Mutational analysis of a minibinder against an XkdW family protein

The target was an XkdW family protein from Bacillaceae, and the sequence used may represent a single domain of it.

Target sequence: MNIALAIMQLFPNAKPMEDFLVMDEGEGQFIAEWHINAPIPTEEELEKAWEEYLANKSEPKPTPEEIIENLEQENEQLKEKIELIQQALDDLILSGGGL

Starting minibinder, 87 residues: SPKLYKLSKVEDMSYKDIAKFFKKVLKEDEKFYKENKKKMSKKEQKRFKNTLKKLKENIKELKDEELLMNILILADSLIVMKERVLQ

Backbone model:
């Protein structure tokens, strides 16, 4: 069971490491800090939430081909951004912007 | 830390890239242990070593959100443990 994911199932808007802190110092996970305006979940509530998380996790995943297409599209967007940044730097240098 | 969690969600890094990043983090934490273990009690040494072992295992097997969250928890716990050692 992942306690942080179980908490997020119970409190979908909670942010790990901000609204609560789960730690594992080598002997298992535990709630180290609790800042949510609600009672700390019991072990039974966490176990139920974890089972619900597992049930929801079974949704279809993108295929490897879909992942590759998304990465290629993102890579092209990054290349375009790099070119725009390079152009802006070149313009700044030519206008005497001082490095 | 919240930054590490956001990085895994927002930037769409592959799990292979995330594992490579955390292998570097692991190496730095292993070095910290070797250099600072004399400052730790035997209990703290055992906890630190066990946490490193778990981190290494989860990085090796990284394939889904559950294992990624385990890595984030373990890496953040090591940050807290190092802060305690340095005071």
């Amino acid at each position: 069971m992942n306690i942080a994911l179980a908490i997020m199932q119970l409190f979908p808007n909670a942010k790990p490491m901000e609204d609560f802190l789960v730690m594992d110092e080598g002997e298992g996970q535990f709630i180290a800090e609790w800042h949510i305006n609600a009672p700390i979940p019991t072990e039974e509530e966490l176990e139920k939430a974890w089972e619900e998380y597992l049930a929801n996790k079974s949704e279809p995943k993108p295929t490897p081909e879909e992942i590759i297409e998304n990465l290629e599209q993102e890579n092209e967007q990054l290349k375009e951004k790099i070119e725009l940044i390079q152009q802006a730097l070149d313009d700044l240098i030519l206008s005497g912007g001082g490095l | 830390s919240p930054k590490l969690y956001k990085l895994s969600k927002v930037e769409d890094m592959s799990y292979k890239d995330i594992a490579k990043f955390f292998k570097k983090v692991l190496k730095e934490d292993e070095k910290f242990y070797k250099e600072n273990k004399k400052k730790m009690s035997k209990k703290e040494q055992k906890r630190f070593k066990n946490t490193l072992k778990k981190l290494k295992e989860n990085i090796k097997e990284l394939k889904d959100e559950e294992l990624l969250m385990n890595i984030l928890i373990l890496a953040d716990s090591l940050i807290v443990m190092k802060e305690r050692v340095l005071q």

The site on the target comprised a short strand (L21 to M23), the loops on either side of it (P16 to E18 and the acidic D24 to Q29), N2, and a helical patch of A4, L5, M8, W50, Y53 and K57. The binder met this surface mainly through helix 3, with further contacts from helix 2 and its loops. All structures and binding effects described here were computed, and experiments might show something different. Each round introduced a mutation into the best design so far, termed the template.

Round 1 tested R47S in binder helix 2, where the arginine formed a salt bridge with target E25. The variant ranked about level with the template and was not carried forward. In a shifted pose, the serine hydrogen-bonded to the backbone of E25, which may have compensated for the lost charge pair.

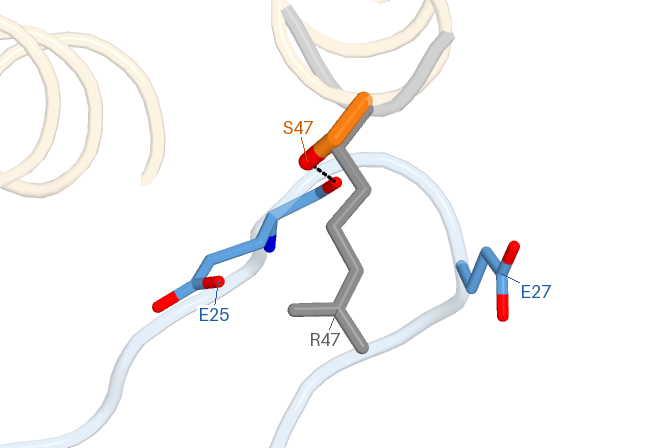
R47S near target E25 and E27, with the old side chain in gray, the new one in orange and target residues in blue. The close-ups each come from a single predicted structure, whose polar contacts are dashed; the text follows the consensus of the predictions, so the two can differ.

In round 2, R84L replaced a helix 3 arginine that also paired with target E25. The mutation was expected to reduce affinity. The binder moved and the leucine found no lasting partner, suggesting that a long, positive side chain was useful for reaching the acidic loop.

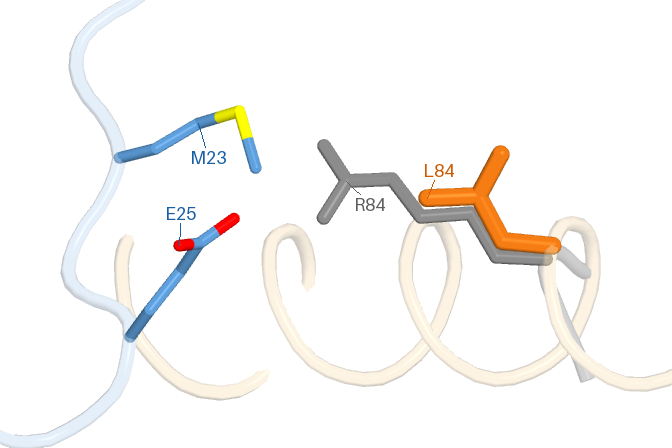
R84L beside target M23 and E25.

Round 3 introduced I73W in helix 3, where the isoleucine lay against target V22, M23, D24 and Q29. The change was predicted to be severely damaging. No reliable binding arrangement emerged, probably because the indole ring was too large for the space at the center of the interface.

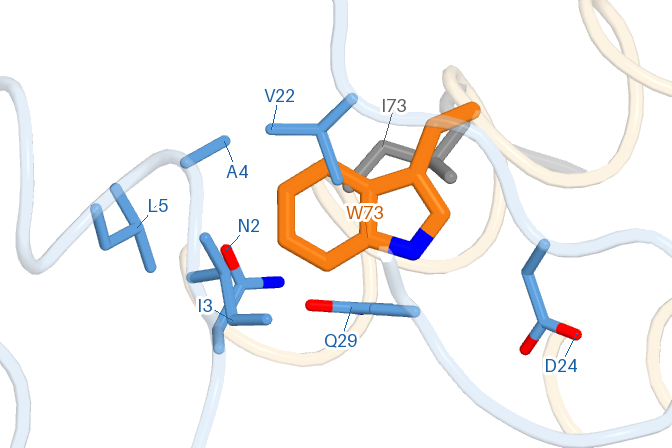
I73W superimposed on the template pose, among target residues including N2, A4, V22, D24 and Q29.

Round 4 exchanged the same isoleucine on the target strand for aspartate, I73D. This variant ranked far worse and could not be placed on the target with confidence. Burying a carboxylate is costly, and the nearby target D24 probably added repulsion to the loss of hydrophobic contact.

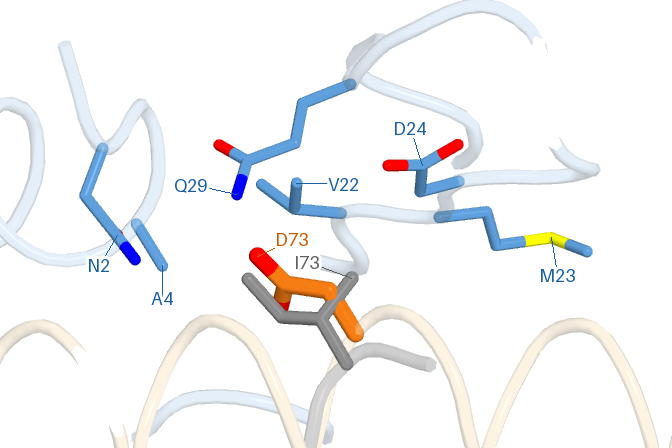
I73D overlaid on the template pose, with target V22, M23, D24 and Q29 among its neighbors.

Round 5 returned to the salt bridge between binder R84 and target E25 with R84P. The result was inferior by the score. The pose changed and proline, like leucine, made no persistent contact. Proline can also disturb a helix, but the missing charge pair was the simplest explanation for both variants.

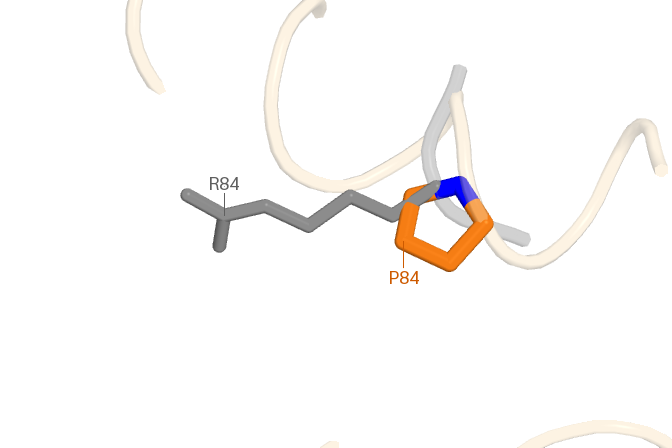
R84P with the template binder superimposed on the new pose and no target residue close enough to draw.

In round 6, I73M put a flexible hydrophobic chain in place of the branched one touching target V22, M23, D24 and Q29. It was disfavored by the calculation. Methionine kept those neighbors, but the binder shifted. Although its R47 gained contact with target E27, its T51 lost the hydrogen bond to the E25 backbone, and its K54 and M69 lost contact with target G26 and N2, respectively. The substitutions at position 73 together suggested that shape mattered as well as hydrophobicity.

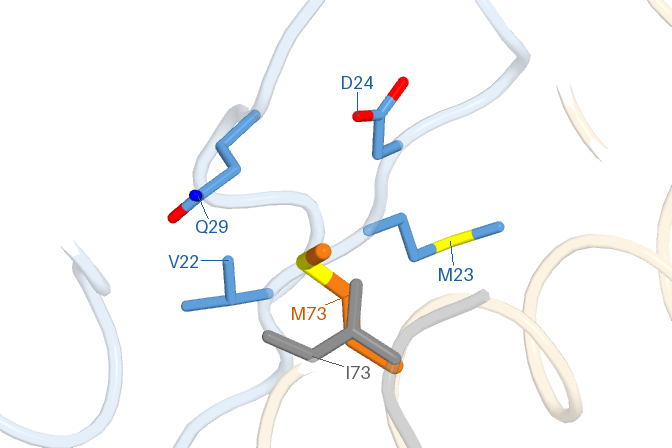
I73M against target V22, M23, D24 and Q29, with the template binder laid onto the new pose.

Round 7 examined E65L at the start of helix 3, where the glutamate touched target L5 and hydrogen-bonded to Y53. The mutation was expected to reduce affinity sharply, and the modelled placement of the binder became uncertain. Leucine might suit the nonpolar L5, but its side chain cannot accept a hydrogen bond from a tyrosine, so that polar link was probably important.

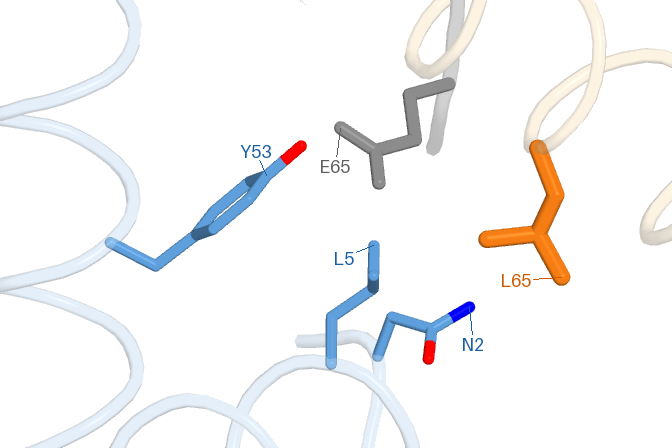
E65L superimposed on the template pose near target N2, L5 and Y53.

Round 8 tested S77Q, altering a helix 3 serine that hydrogen-bonded to the backbone of target D24. The variant was far inferior by the score and gave no dependable pose. Glutamine can also form hydrogen bonds, so its greater length was the likely difficulty this close to the target backbone.

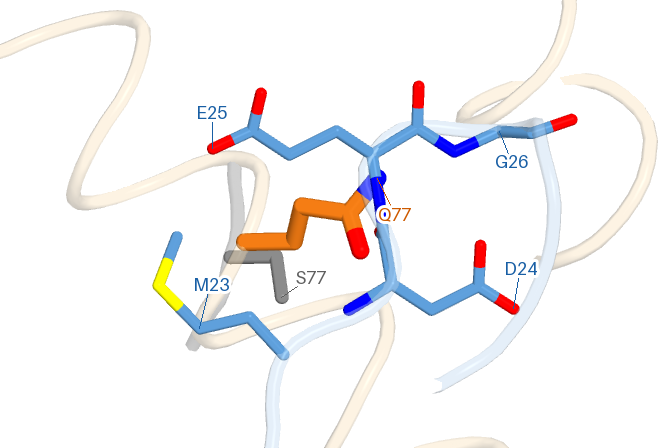
S77Q overlaid on the template pose beside target M23, D24, E25 and G26.

In round 9, E66Y replaced a helix 3 glutamate resting against target W50. The calculation strongly disfavored it. The tyrosine reached target N2 and L5 as well as W50, but the pose moved and the salt bridge from binder D64 to target K57 was lost. The added contacts apparently did not make up for that disruption.

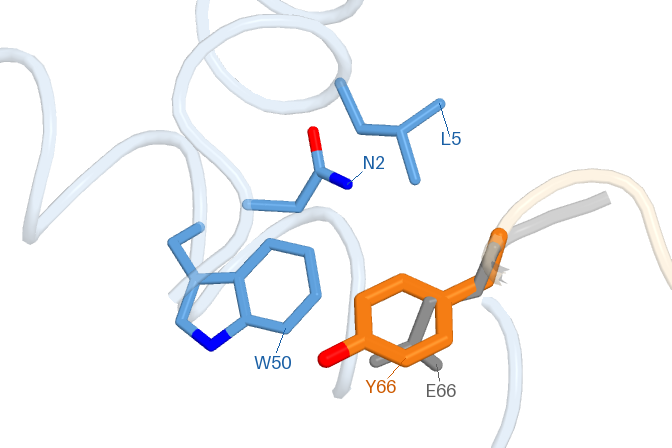
E66Y near target N2, L5 and W50, with the template binder superimposed on the new pose.

Round 10 introduced I79V at a helix 3 position that had no sustained contact with the target. The variant ranked better and became the template. Valine likewise stayed off the target, although the pose shifted. The contacts did not explain the gain, which may have arisen from altered packing within the binder.

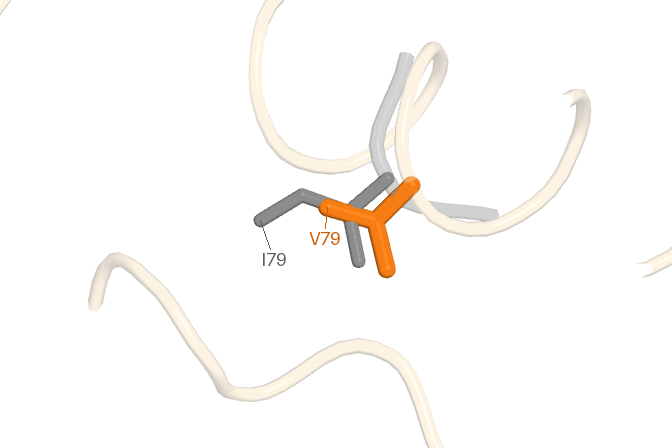
I79V, with no target residue near enough to be shown.

Round 11 applied S77E to the I79V template, in which the serine touched target M23 and hydrogen-bonded to the D24 backbone. The change was predicted to be highly damaging, and no well-defined complex resulted. Glutamate probably crowded the site as glutamine had, while also bringing negative charge toward target D24 and E25.

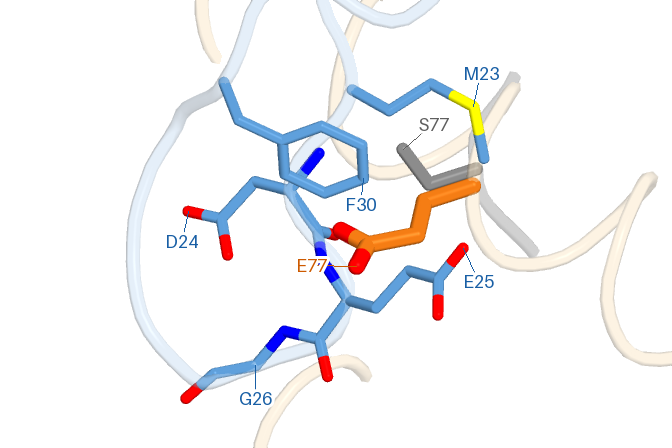
S77E laid onto the template pose, near target M23 to G26 and F30.

In round 12, N50Y changed a helix 2 asparagine that lay against target G26. The variant ranked worse. Tyrosine retained that contact, and binder L72 gained one with target M17, so the contacts offered no clear reason for the decline.

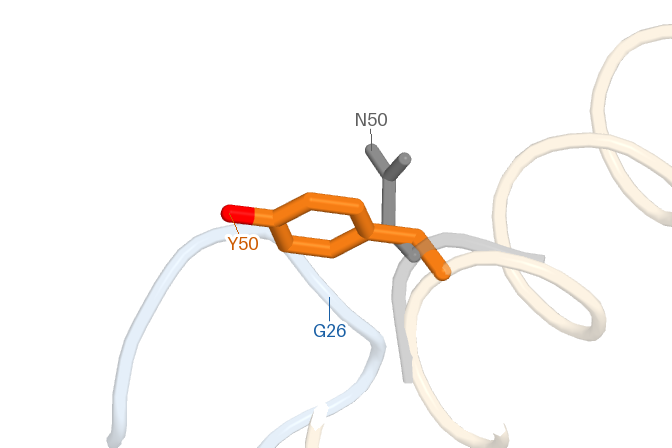
N50Y next to target G26.

Round 13 tested D76Y in helix 3, where the aspartate contacted target M17. The mutation was predicted to be tolerated, with essentially no change in rank, and the template was retained. In a shifted pose, tyrosine touched target M17 and L21, and binder R47 reached target E27. This position seemed to have room for a ring without benefiting from it.

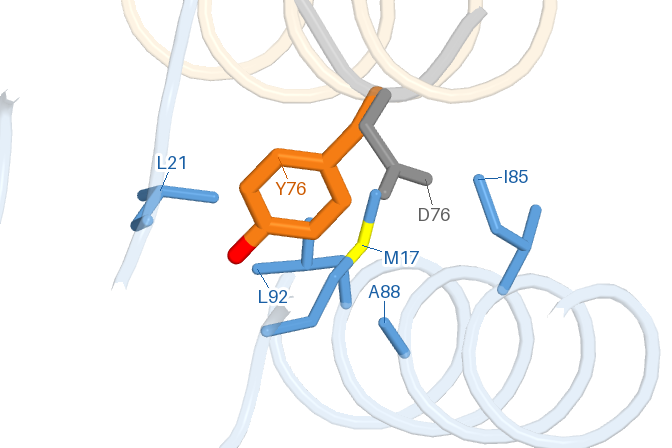
D76Y with target residues including M17 and L21, the template binder overlaid on the new pose.

Round 14 introduced D64V in the binder loop preceding helix 3, where the aspartate formed a salt bridge with target K57. A large reduction in affinity was expected. Valine made no stable contact, the binder moved, and its E65 no longer touched target L5. The charge pair probably helped anchor this end of the helix.

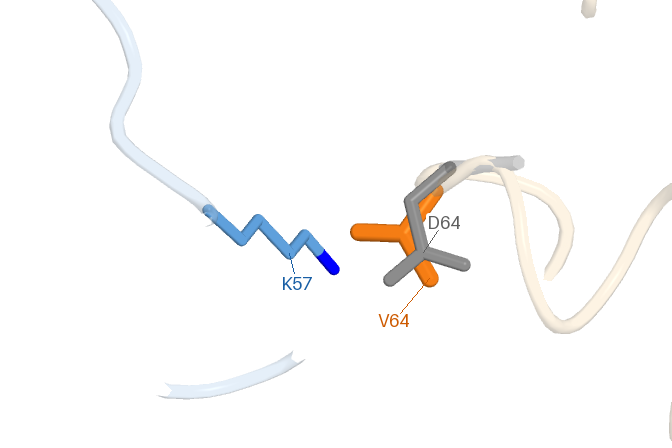
D64V and target K57, with the template binder laid onto the new pose.

In round 15, E66R reversed the charge of the binder glutamate adjoining target W50. The variant ranked far worse. Arginine contacted target L5 and W50, but, as with tyrosine, the pose shifted and binder D64 parted from target K57. A larger residue here may have displaced that salt bridge, and the loss of negative charge near K57 could have contributed in both cases.

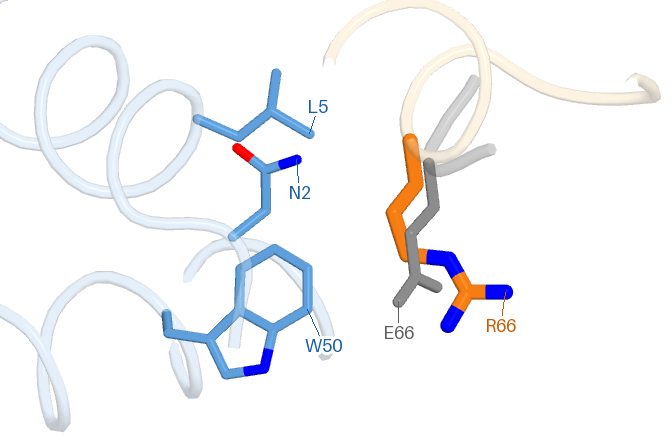
E66R beside target N2, L5 and W50, with the template binder overlaid on the new pose.

Round 16 examined S77L, a nonpolar replacement for the serine that met target M23 and the D24 backbone. It was heavily disfavored by the calculation, which found no convincing way to seat the binder. Neutral polar, acidic and hydrophobic replacements had fared alike, pointing to a need for serine's small size and perhaps its precisely placed hydroxyl.

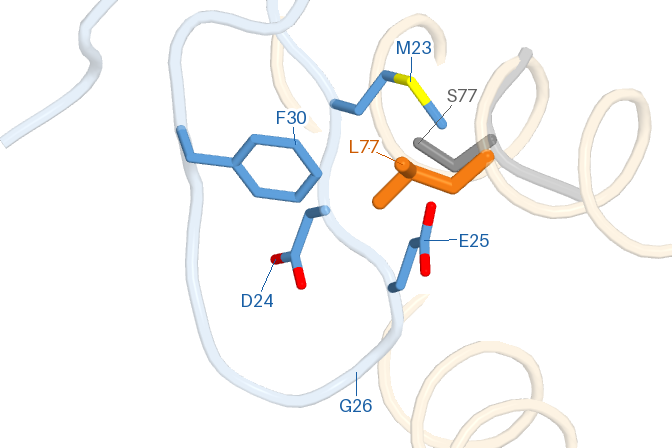
S77L superimposed on the template pose, alongside target M23 to G26 and F30.

Round 17 tested K9E in the binder's N-terminal loop, where the lysine had no regular partner on the target. The variant was far superior by the score and became the template. The glutamate made no steady contact either, but binder L4 now lay against target L21, and binder L72 against target M17. The effect was presumably indirect, with the charge reversal perhaps repositioning the loop on this lysine-rich binder.

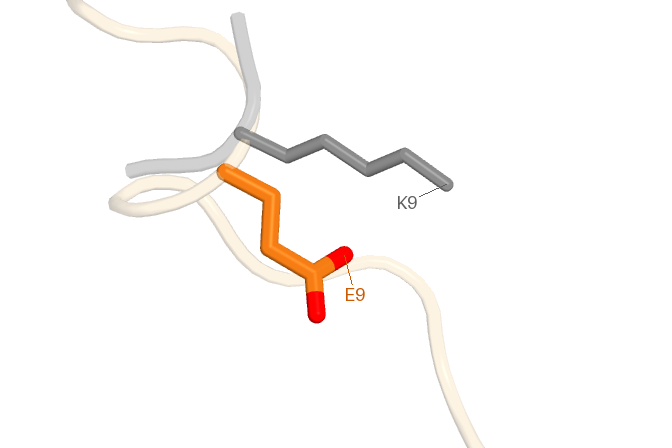
K9E, with no target residue within drawing range.

In round 18, T51R was made in the K9E+I79V template, replacing a helix 2 threonine that hydrogen-bonded to the backbone of target E25 and G26. It was expected to reduce affinity greatly. Arginine lay along target D24 to G26 and formed a salt bridge with D24, and binder S8 gained a hydrogen bond to target E18. However, the threonine's hydrogen bonds were gone, binder K54 lost its own bridge to D24, and binder N50 and K54 both lost contact with G26. The arginine appeared to have taken a neighbor's partner and unsettled the fit around the loop.

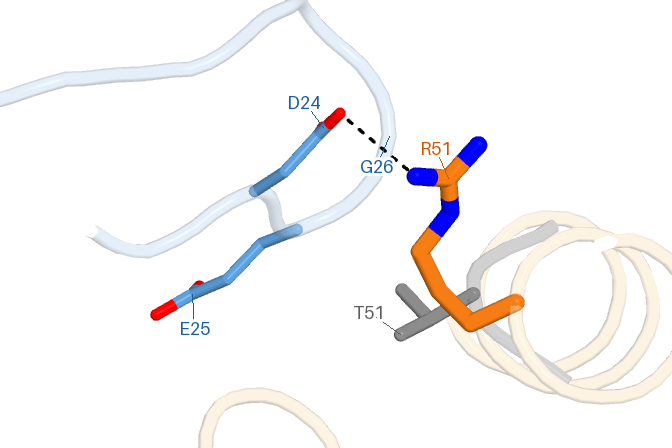
T51R near target D24, E25 and G26.

The best design overall was K9E+I79V, which ranked far better than the starting minibinder and had a confidently predicted interface.

Final sequence: SPKLYKLSEVEDMSYKDIAKFFKKVLKEDEKFYKENKKKMSKKEQKRFKNTLKKLKENIKELKDEELLMNILILADSLVVMKERVLQ

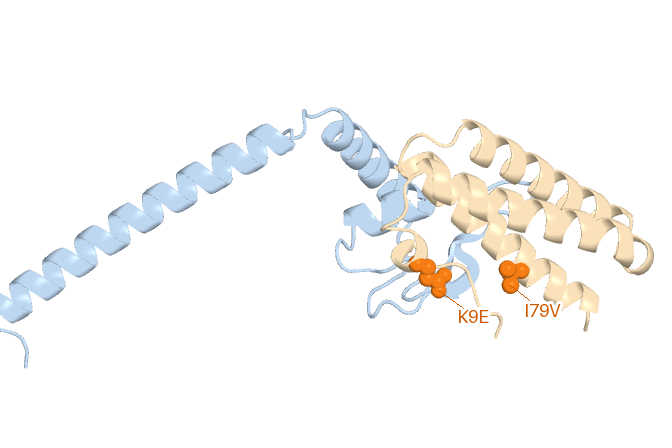
The whole final complex, with the target in pale blue, the binder in pale orange and the side chains of K9E+I79V as orange spheres.

Taken together, the predictions favored a binder whose helix 3 fitted closely against the target strand, with a branched hydrophobic isoleucine at position 73 and a small serine at 77 bonded to the target D24 backbone. At the start of that helix they favored acidic residues, with binder D64 paired to target K57, E65 bonded to Y53 and E66 beside W50. The target's acidic loop was best served by binder T51 at its backbone and by the positive K54 and R84 at D24 and E25. Binder M69, L72, L74, V80 and M81 supplied nonpolar contacts and N70 supplied hydrogen bonds, although these residues, like K54, were not varied.

The predictions argued against bulk, charge or a more flexible chain at binder position 73, larger residues at 50, 51, 66 and 77, and nonpolar replacements at 64, 65 and 84. Serine at 47 and tyrosine at 76 were tolerated without benefit. Additional contacts alone did not ensure a better rank, and the calculation favored preserving the central interface while carrying glutamate at 9 and valine at 79, neither of which steadily touched the target.